Side-chain changes in an antibody Fv directed at a RelE/ParE family toxin

A loop tyrosine of the toxin, contacted by three binder residues at once, marked the site described here. The target was a type II toxin-antitoxin system RelE/ParE family toxin from Bacteria candidate phyla, and the sequence may represent one domain of it. All structures and binding effects were estimated by computation, and none was measured.

Target: MMKVSADKRIEQFLGKLPKEDKARVNRTVQFFKDKGFLLDERYLKKLTKSIWELRPGRVRLLFGVVNDEAVVVNGFIKKTQKTPKKEIDLALNRIKKYL

Starting Fv: VH: EVQLQESGPSLVKPSQTLSLTCSVTGDSITRDMWSWIRKFPGNKLEYMGYIDIYGDTLYHPSLKSRISITRDTSKNQYYLQLNSVTTEDTATYYCASNTWLVWGAGTTVTVSS VL: DIVLTQSPATLSVTPGDSVSLSCRASQSVGSYLHWYQQKSHESPRLLIKYATTSMSGIPSRFSGSGSGTDFTLSINSVETEDFGMYFCQQGKSDPKTFGGGTKLEIK

Co-folded model of the target and the binder:
């Protein structure tokens, strides 16, 4: 079972989501906790060597793995097919504080 | 520990509806994405569609007018319904988990008059 | 639909031989290419996910390589239990599609 935690900024982002988006996030995070990196590419993608993306509906959650724990450090609503570089760079910068 | 088993008729007449059940044990049907895949004579595989963890479906475009995938969480089962079958729908039908690590044993369905 | 072309269609080998099975995609699928084995009277089994990642419990003689449009499944020193069908499958784009398969047979 995969351990998952979130940066404080992610709690605020999630709190502002509409009810249906929150429900999809909760279900997808639980799915990831249960299956880890075996999730179908509909739900989980690798963006860089160190940054992964969970894909609950229209929400995107970027995380890195630190001490066998997935730490979610960025979240946003999908606007384009490809994840913007700025969101990836923000996740890379934030994950450094968890080293 | 997760097991899937297909069940349903082995023979269906043309123009009828093919209905199959996948019974899942060892995991809750709401915790995974569940697929239907079929293998035609000659070993060609076709991904027919899925029902996801949210209960939403995606279907192969060539089947979209005839296919329905549903689930019953109280029975821990999901279903395939394929309308207006022809002999070209003769195949072995498999259910499979999201990770595609676990497939059912398959059930062979022949469409013939 | 993304078309996956597998070659050869049939590969006849003696146990102990090393072989390579090819899968070519009609357009790039990145690394979202997966390999399955199906032995006679059995369900398909996932061998390799994301082009190169071997699944737990899969013998080390199986390995995957490639990205984009050209992918290879390698079997070093084929064993008698390895005979059967091998399929590639892409997950990059819906609908998910399979290759036509390669039959690995004795002799």
């Amino acid at each position: 079972m995969m351990k998952v935690s979130a940066d404080k900024r992610i709690e605020q982002f999630l709190g502002k989501l509409p009810k249906e988006d929150k429900a999809r996030v909760n279900r997808t995070v639980q799915f990831f906790k249960d299956k880890g990196f075996l999730l179908d590419e509909r739900y989980l993608k690798k963006l860089t060597k160190s940054i992964w993306e969970l894909r609950p509906g229209r929400v995107r959650l970027l995380f890195g793995v630190v001490n066998d724990e997935a730490v979610v450090v960025n979240g946003f609503i999908k606007k384009t097919q490809k994840t913007p570089k700025k969101e990836i760079d923000l996740a890379l910068n934030r994950i450094k504080k968890y080293l | 520990e997760v097991q899937l088993q297909e069940s349903g008729p082995s023979l269906v007449k043309p123009s009828q509806t093919l209905s199959l059940t996948c019974s899942v044990t060892g995991d809750s049907i709401t915790r995974d994405m569940w697929s239907w895949i079929r293998k035609f004579p000659g070993n060609k595989l076709e991904y027919m569609g899925y029902i996801d963890i949210y209960g939403d479906t995606l279907y192969h475009p060539s089947l979209k007018s005839r296919i329905s995938i549903t689930r019953d969480t109280s029975k821990n089962q999901y279903y395939l319904q394929l309308n207006s079958v022809t002999t070209e729908d003769t195949a072995t039908y498999y259910c499979a988990s999201n990770t595609w690590l676990v497939w059912g044993a398959g059930t062979t369905v022949t469409v013939s008059s | 639909d993304i078309v996956l072309t597998q070659s050869p269609a049939t590969l006849s080998v003696t146990p102990g031989d090393s072989v390579s099975l090819s899968c070519r995609a009609s357009q790039s699928v990145g690394s979202y290419l997966h390999w399955y084995q199906q032995k006679s009277h059995e369900s398909p089994r996932l061998l390799i996910k994301y082009a190169t990642t071997s699944m737990s419990g899969i013998p080390s003689r199986f390995s995957g390589s490639g990205s984009g449009t050209d992918f290879t499944l390698s079997i070093n020193s084929v064993e008698t239990e390895d005979f059967g069908m091998y399929f590639c499958q892409q997950g990059k784009s819906d609908p998910k599609t399979f290759g036509g398969g390669t039959k690995l047979e004795i002799k």

Numbering ran sequentially along each chain, without an antibody numbering scheme. The site combined helical target residues R24, R27, T28, F31 and K35 with the F37–Y43 loop and strand residue L44. Initially, heavy M33, I53 and Y54 surrounded target Y43, while heavy D27, D52 and D56 and light K96 formed salt bridges around the site. Each design was built on, and compared with, the best so far, termed the incumbent.

(1) Light Y32→L altered a CDR-L1 residue with no stable target contact. The predicted effect on binding was about neutral. The leucine rested against target L38, but this hydrophobic contact apparently added little. The starting Fv remained the incumbent.

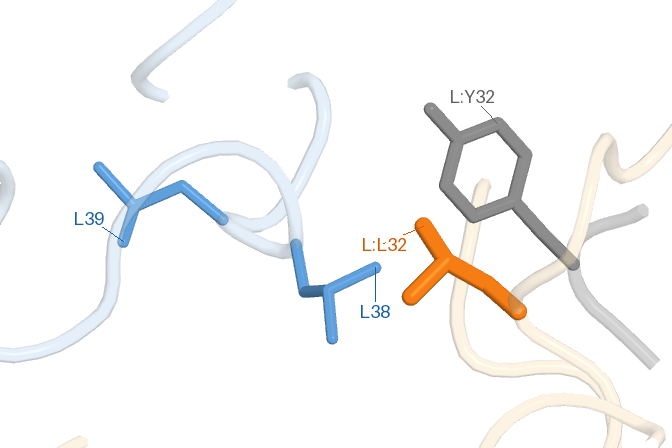
Light Y32→L near target L38 and L39, with the old binder overlaid on the new pose; close-ups show old side chains in gray, new ones in orange and target residues in blue. Throughout, dashed lines are the polar contacts of just the one model drawn; the text follows the consensus of the predictions, so the two can differ.

(2) Heavy D32→V + light Y50→R replaced a CDR-H1 aspartate lying against target F31 and a CDR-L2 tyrosine without a persistent contact. The variant showed greatly reduced predicted binding. It could not be placed reliably on the target, so contacts offered no explanation. Both changes were dropped.

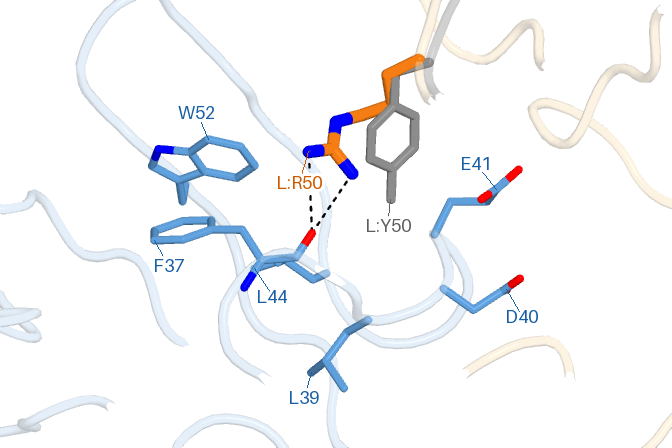
Light Y50→R with target F37, L39, D40, E41, L44 and W52.

(3) Heavy Y50→Q + heavy N98→Q changed a CDR-H2 tyrosine that packed against and hydrogen-bonded to target R42, and a CDR-H3 asparagine that grazed target D40. The model indicated a weaker interface. Heavy Q50 scarcely reached the arginine, heavy Q98 made no lasting contact, and heavy M33 lost target D40. Losing an aromatic surface beside the arginine was a plausible cause, though untested alone. The pair was discarded.

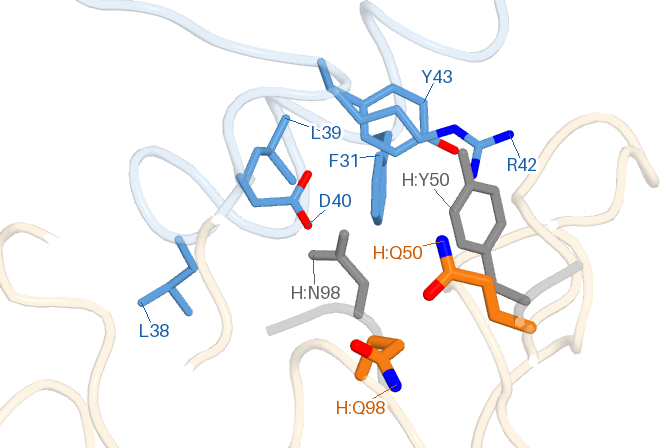
Heavy Y50→Q + heavy N98→Q with target F31, L38, L39, D40, R42 and Y43.

(4) Heavy I53→D + light Y50→S removed a CDR-H2 isoleucine nestled among target R27, F31 and Y43, along with the unengaged light tyrosine. Against the incumbent, the variant lost on predicted affinity. Heavy D53 formed a salt bridge with target R27 and hydrogen bonds with Y43, but no longer packed on F31. Heavy Y54 lost its contacts with target T28 and Y43, and light S50 stayed unengaged. Polar bonds may have been poor compensation for hydrophobic packing between two aromatic rings. Neither change was kept.

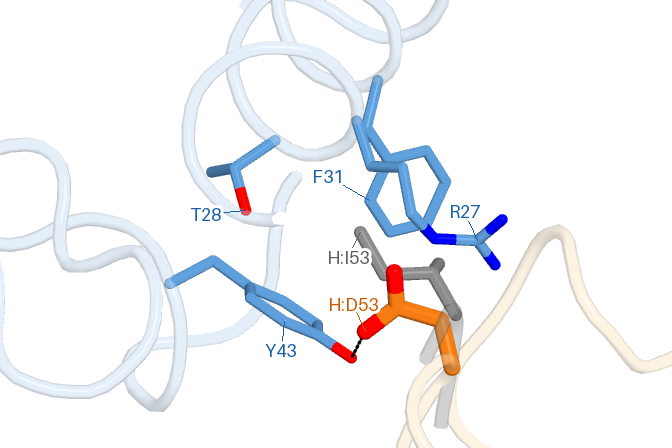
Heavy I53→D with target R27, T28, F31 and Y43.

(5) Heavy D32→L + heavy Y50→D + light K49→W altered the residues against target F31 and R42, respectively, plus a framework lysine with no steady contact. Modeling suggested that the binder lost affinity. Heavy L32 packed on target F31 and K35, and light W49 on target L38. Heavy D50 paired with target R42, but heavy D52 lost its own bridge to that arginine. One salt bridge had thus replaced another at the cost of an aromatic ring, which possibly contributed to the decline. The incumbent stood.

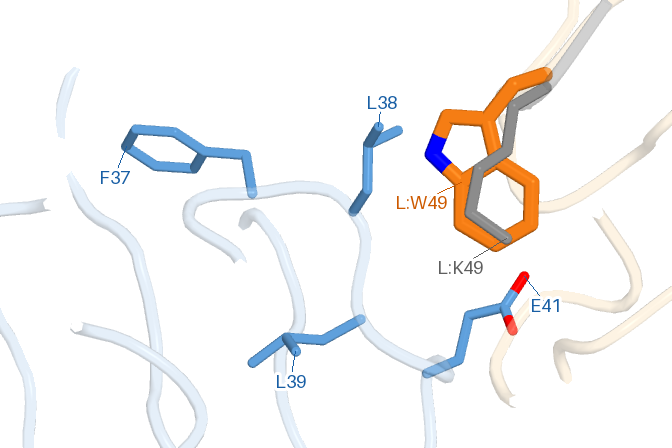
Light K49→W with target F37, L38, L39 and E41.

(6) Heavy R31→K shortened a CDR-H1 side chain that brushed target F31, D34 and K35. Predicted recognition of the target improved over the incumbent. The lysine only skimmed target F31, but heavy D52 gained packing on target R42, heavy N98 bonded to the backbone of target L38, and heavy T99 met target L39. The benefit seemed indirect, perhaps because a smaller side chain let neighboring loops settle. This design became the incumbent.

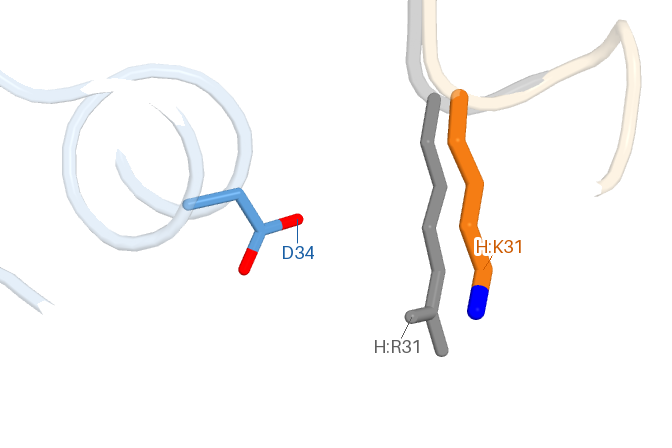
Heavy R31→K with target D34.

(7) Heavy M33→S + light Y50→F changed a CDR-H1 methionine packed on target D40 and Y43, and a tyrosine that now touched target E41 and bonded to the L39 backbone. The prediction was a probable impairment. Heavy S33 hydrogen-bonded to target Y43 and light F50 packed on target L38, while heavy D32 lost target F31 and K35. Serine may have left a gap where methionine had filled the interface, although the changes were not separated. The pair was set aside.

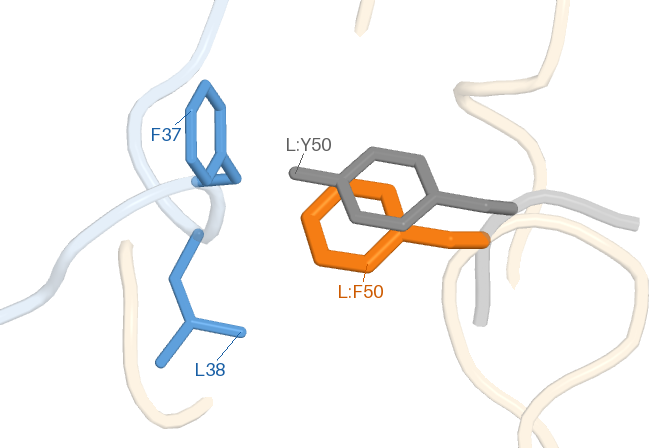
Light Y50→F with target F37 and L38, the old binder overlaid on the new pose.

(8) Heavy D32→S removed an aspartate that, in the incumbent, both packed on target F31 and formed a salt bridge with K35. The variant showed reduced binding in the model. The serine hardly reached target F31, and heavy N98 lost packing there as well as bonds to the target L38 and D40 backbones. Removing an acid near target K35, with nothing to replace it, was a likely cost. The aspartate stayed.

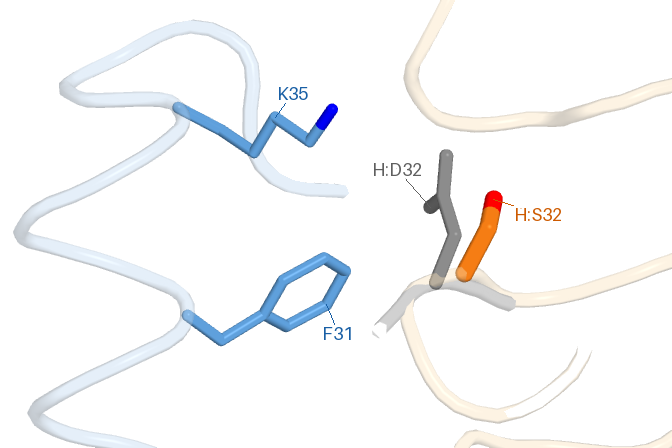
Heavy D32→S with target F31 and K35.

(9) Heavy D32→N + heavy W100→E + light Y32→R changed the same aspartate, a CDR-H3 tryptophan without steady contact, and a tyrosine that now touched target E41, K45 and the K46 backbone. The model indicated a stronger interface, with a shifted pose. Heavy N32 made only marginal contact, but heavy E100 and D27 both formed salt bridges with target K35. Light R32 paired with target E41 and bonded to the L39 backbone. Matching charges on both sides of the site probably helped, although no single change could be credited. All three entered the new incumbent.

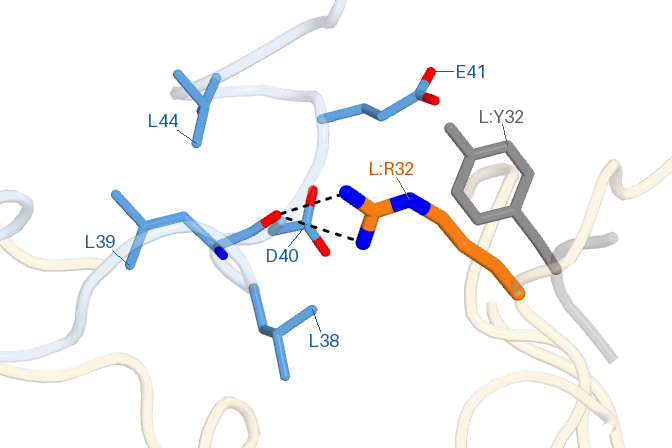
Light Y32→R with target L38, L39, D40, E41 and L44, the old binder overlaid on the new pose.

(10) Heavy Y54→E replaced a CDR-H2 tyrosine that packed on target R24, R27 and Y43 and hydrogen-bonded to T28. The variant roughly tied with the incumbent on predicted affinity. The glutamate bridged both arginines, but the target T28 and Y43 contacts disappeared, as did the bridge from heavy D56 to target R24. Gains and losses apparently balanced, and the incumbent was unchanged.

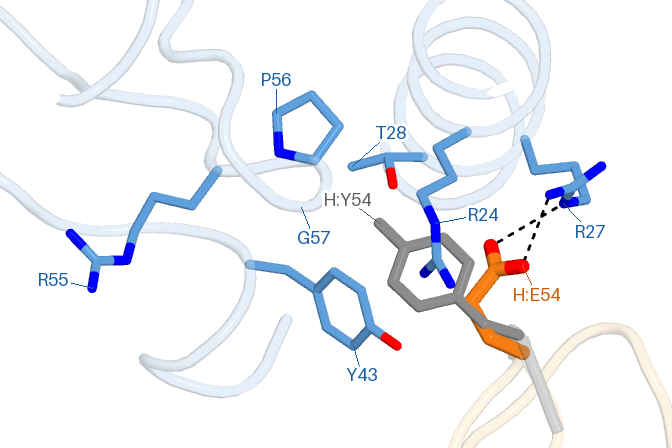
Heavy Y54→E with target R24, R27, T28 and Y43.

(11) Heavy T30→D + heavy Y54→E + light G30→S combined that tyrosine replacement with changes at two CDR1 positions lacking stable contacts. Modeling suggested that the binder retained about the same affinity. Heavy E54 again bridged target R24 and R27, while heavy D30 and light S30 found no partners, which presumably explained their lack of effect. None was adopted.

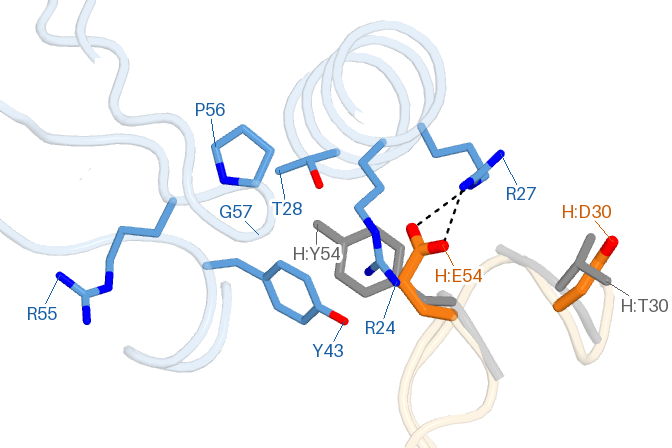
Heavy Y54→E + heavy T30→D with target R24, R27, T28 and Y43.

(12) Heavy Y54→E + light Y50→F paired the same replacement with removal of a hydroxyl from the light tyrosine, which now packed on target L38 and bonded to its backbone. Predicted recognition was better than in the incumbent. Heavy E54 bridged both arginines, light F50 kept the packing on target L38, and heavy M33 and T99 gained contact with target F31. Since heavy Y54→E alone had been neutral, the phenylalanine appeared to make the difference in this background, perhaps because a nonpolar ring suited the leucine. Both changes were carried forward.

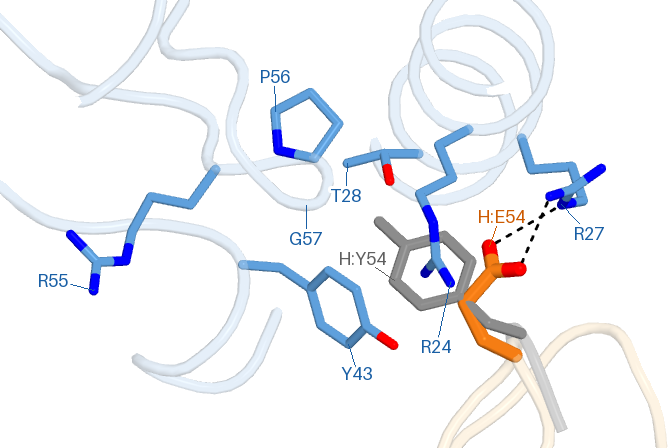
Heavy Y54→E with target R24, R27, T28 and Y43.

(13) Heavy E100→R reversed the charge of a residue that lay against target K35 and formed a salt bridge with it. The predicted result was a large impairment. The arginine made only glancing contact with the lysine, and heavy E54 lost packing on target R27. Attraction had presumably turned into repulsion. The glutamate was retained.

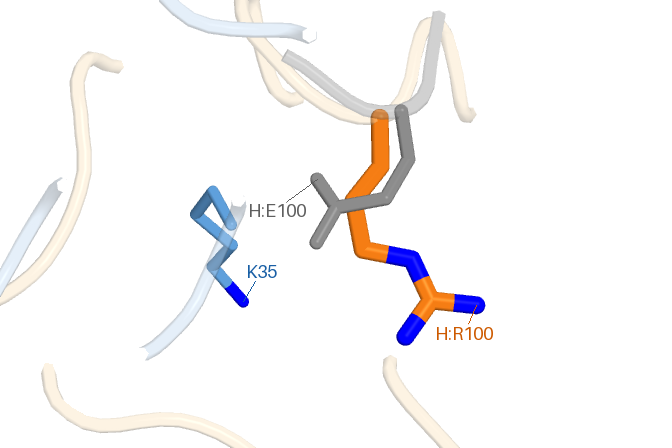
Heavy E100→R with target K35.

(14) Heavy T99→V + heavy E100→Y + light F50→Y changed a CDR-H3 threonine touching target F31 and L38, the partner of target K35, and the ring on target L38. The variant showed sharply reduced predicted binding. Heavy V99 kept its packing and added target K35, heavy Y100 hydrogen-bonded to that lysine, and light Y50 regained its backbone bond. As in design 13, the lost salt bridge was a likely cause, though here the other changes may have contributed. The incumbent stood.

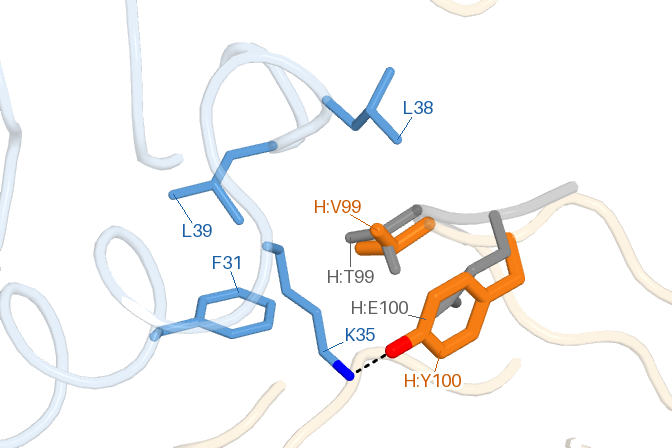
Heavy T99→V + heavy E100→Y with target F31, K35, L38 and L39.

(15) Heavy Y50→N + heavy D52→E altered both CDR-H2 partners of target R42; the aspartate also packed against and bonded to target Y43. The model indicated a weaker interface. Each new residue kept a hydrogen bond, but their packing and the salt bridge were lost, and heavy M33 left target F31 and Y43. New contacts from heavy L58 and light D94 to target R42 apparently failed to compensate. Both changes were rejected.

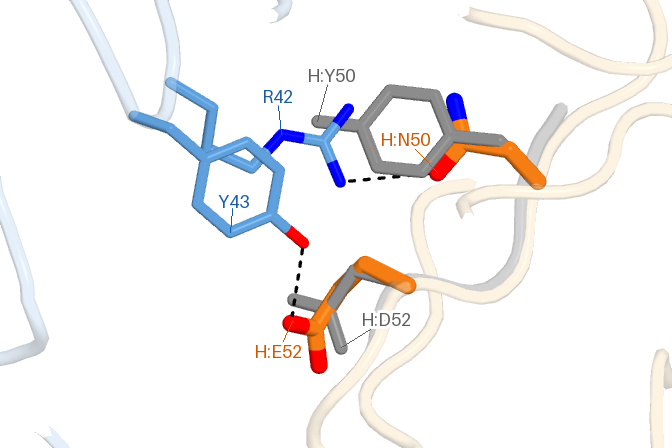
Heavy D52→E + heavy Y50→N with target R42 and Y43.

Design 12 was the best overall, with a confidently modeled interface and far better predicted binding than the start. It carried heavy R31→K + heavy D32→N + heavy Y54→E + heavy W100→E + light Y32→R + light Y50→F.

Final Fv: VH: EVQLQESGPSLVKPSQTLSLTCSVTGDSITKNMWSWIRKFPGNKLEYMGYIDIEGDTLYHPSLKSRISITRDTSKNQYYLQLNSVTTEDTATYYCASNTELVWGAGTTVTVSS VL: DIVLTQSPATLSVTPGDSVSLSCRASQSVGSRLHWYQQKSHESPRLLIKFATTSMSGIPSRFSGSGSGTDFTLSINSVETEDFGMYFCQQGKSDPKTFGGGTKLEIK

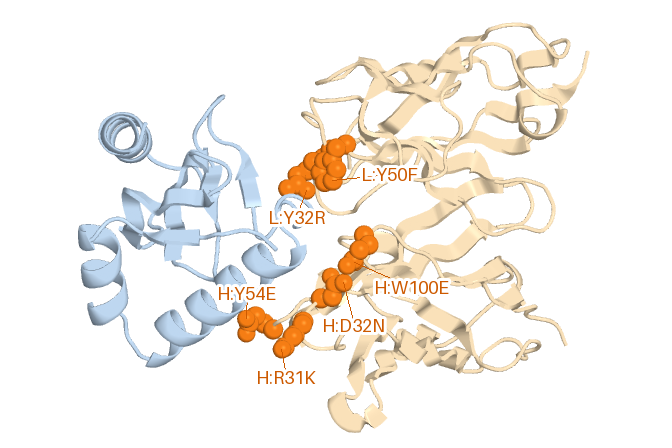
The final complex, with the target in pale blue, the binder in pale orange and side chains differing from the start as orange spheres.

The predictions favored a hydrophobic center bordered by complementary charges. Heavy M33 and I53 covered target F31 and Y43, while heavy T99 and a nonpolar ring at light 50 met target L38. Target K35 called for an acid, most clearly at heavy 100, with support from heavy D27. Target R42 was best served by aromatic heavy Y50 beside the short acid of heavy D52. Basic light R32, K92 and K96 faced target D40 and E41. Heavy 54 accepted either tyrosine or glutamate against target R24 and R27, and heavy 31 preferred lysine to arginine.

The predictions disfavored a positive charge at heavy 100, and removing the heavy 32 acid without supplying another near target K35. Designs with small polar residues at heavy 33 or 53, or without the heavy 50 ring, also fared worse, although each carried other changes. Additional contacts alone did not reliably improve predicted affinity, particularly when they displaced existing packing or salt bridges.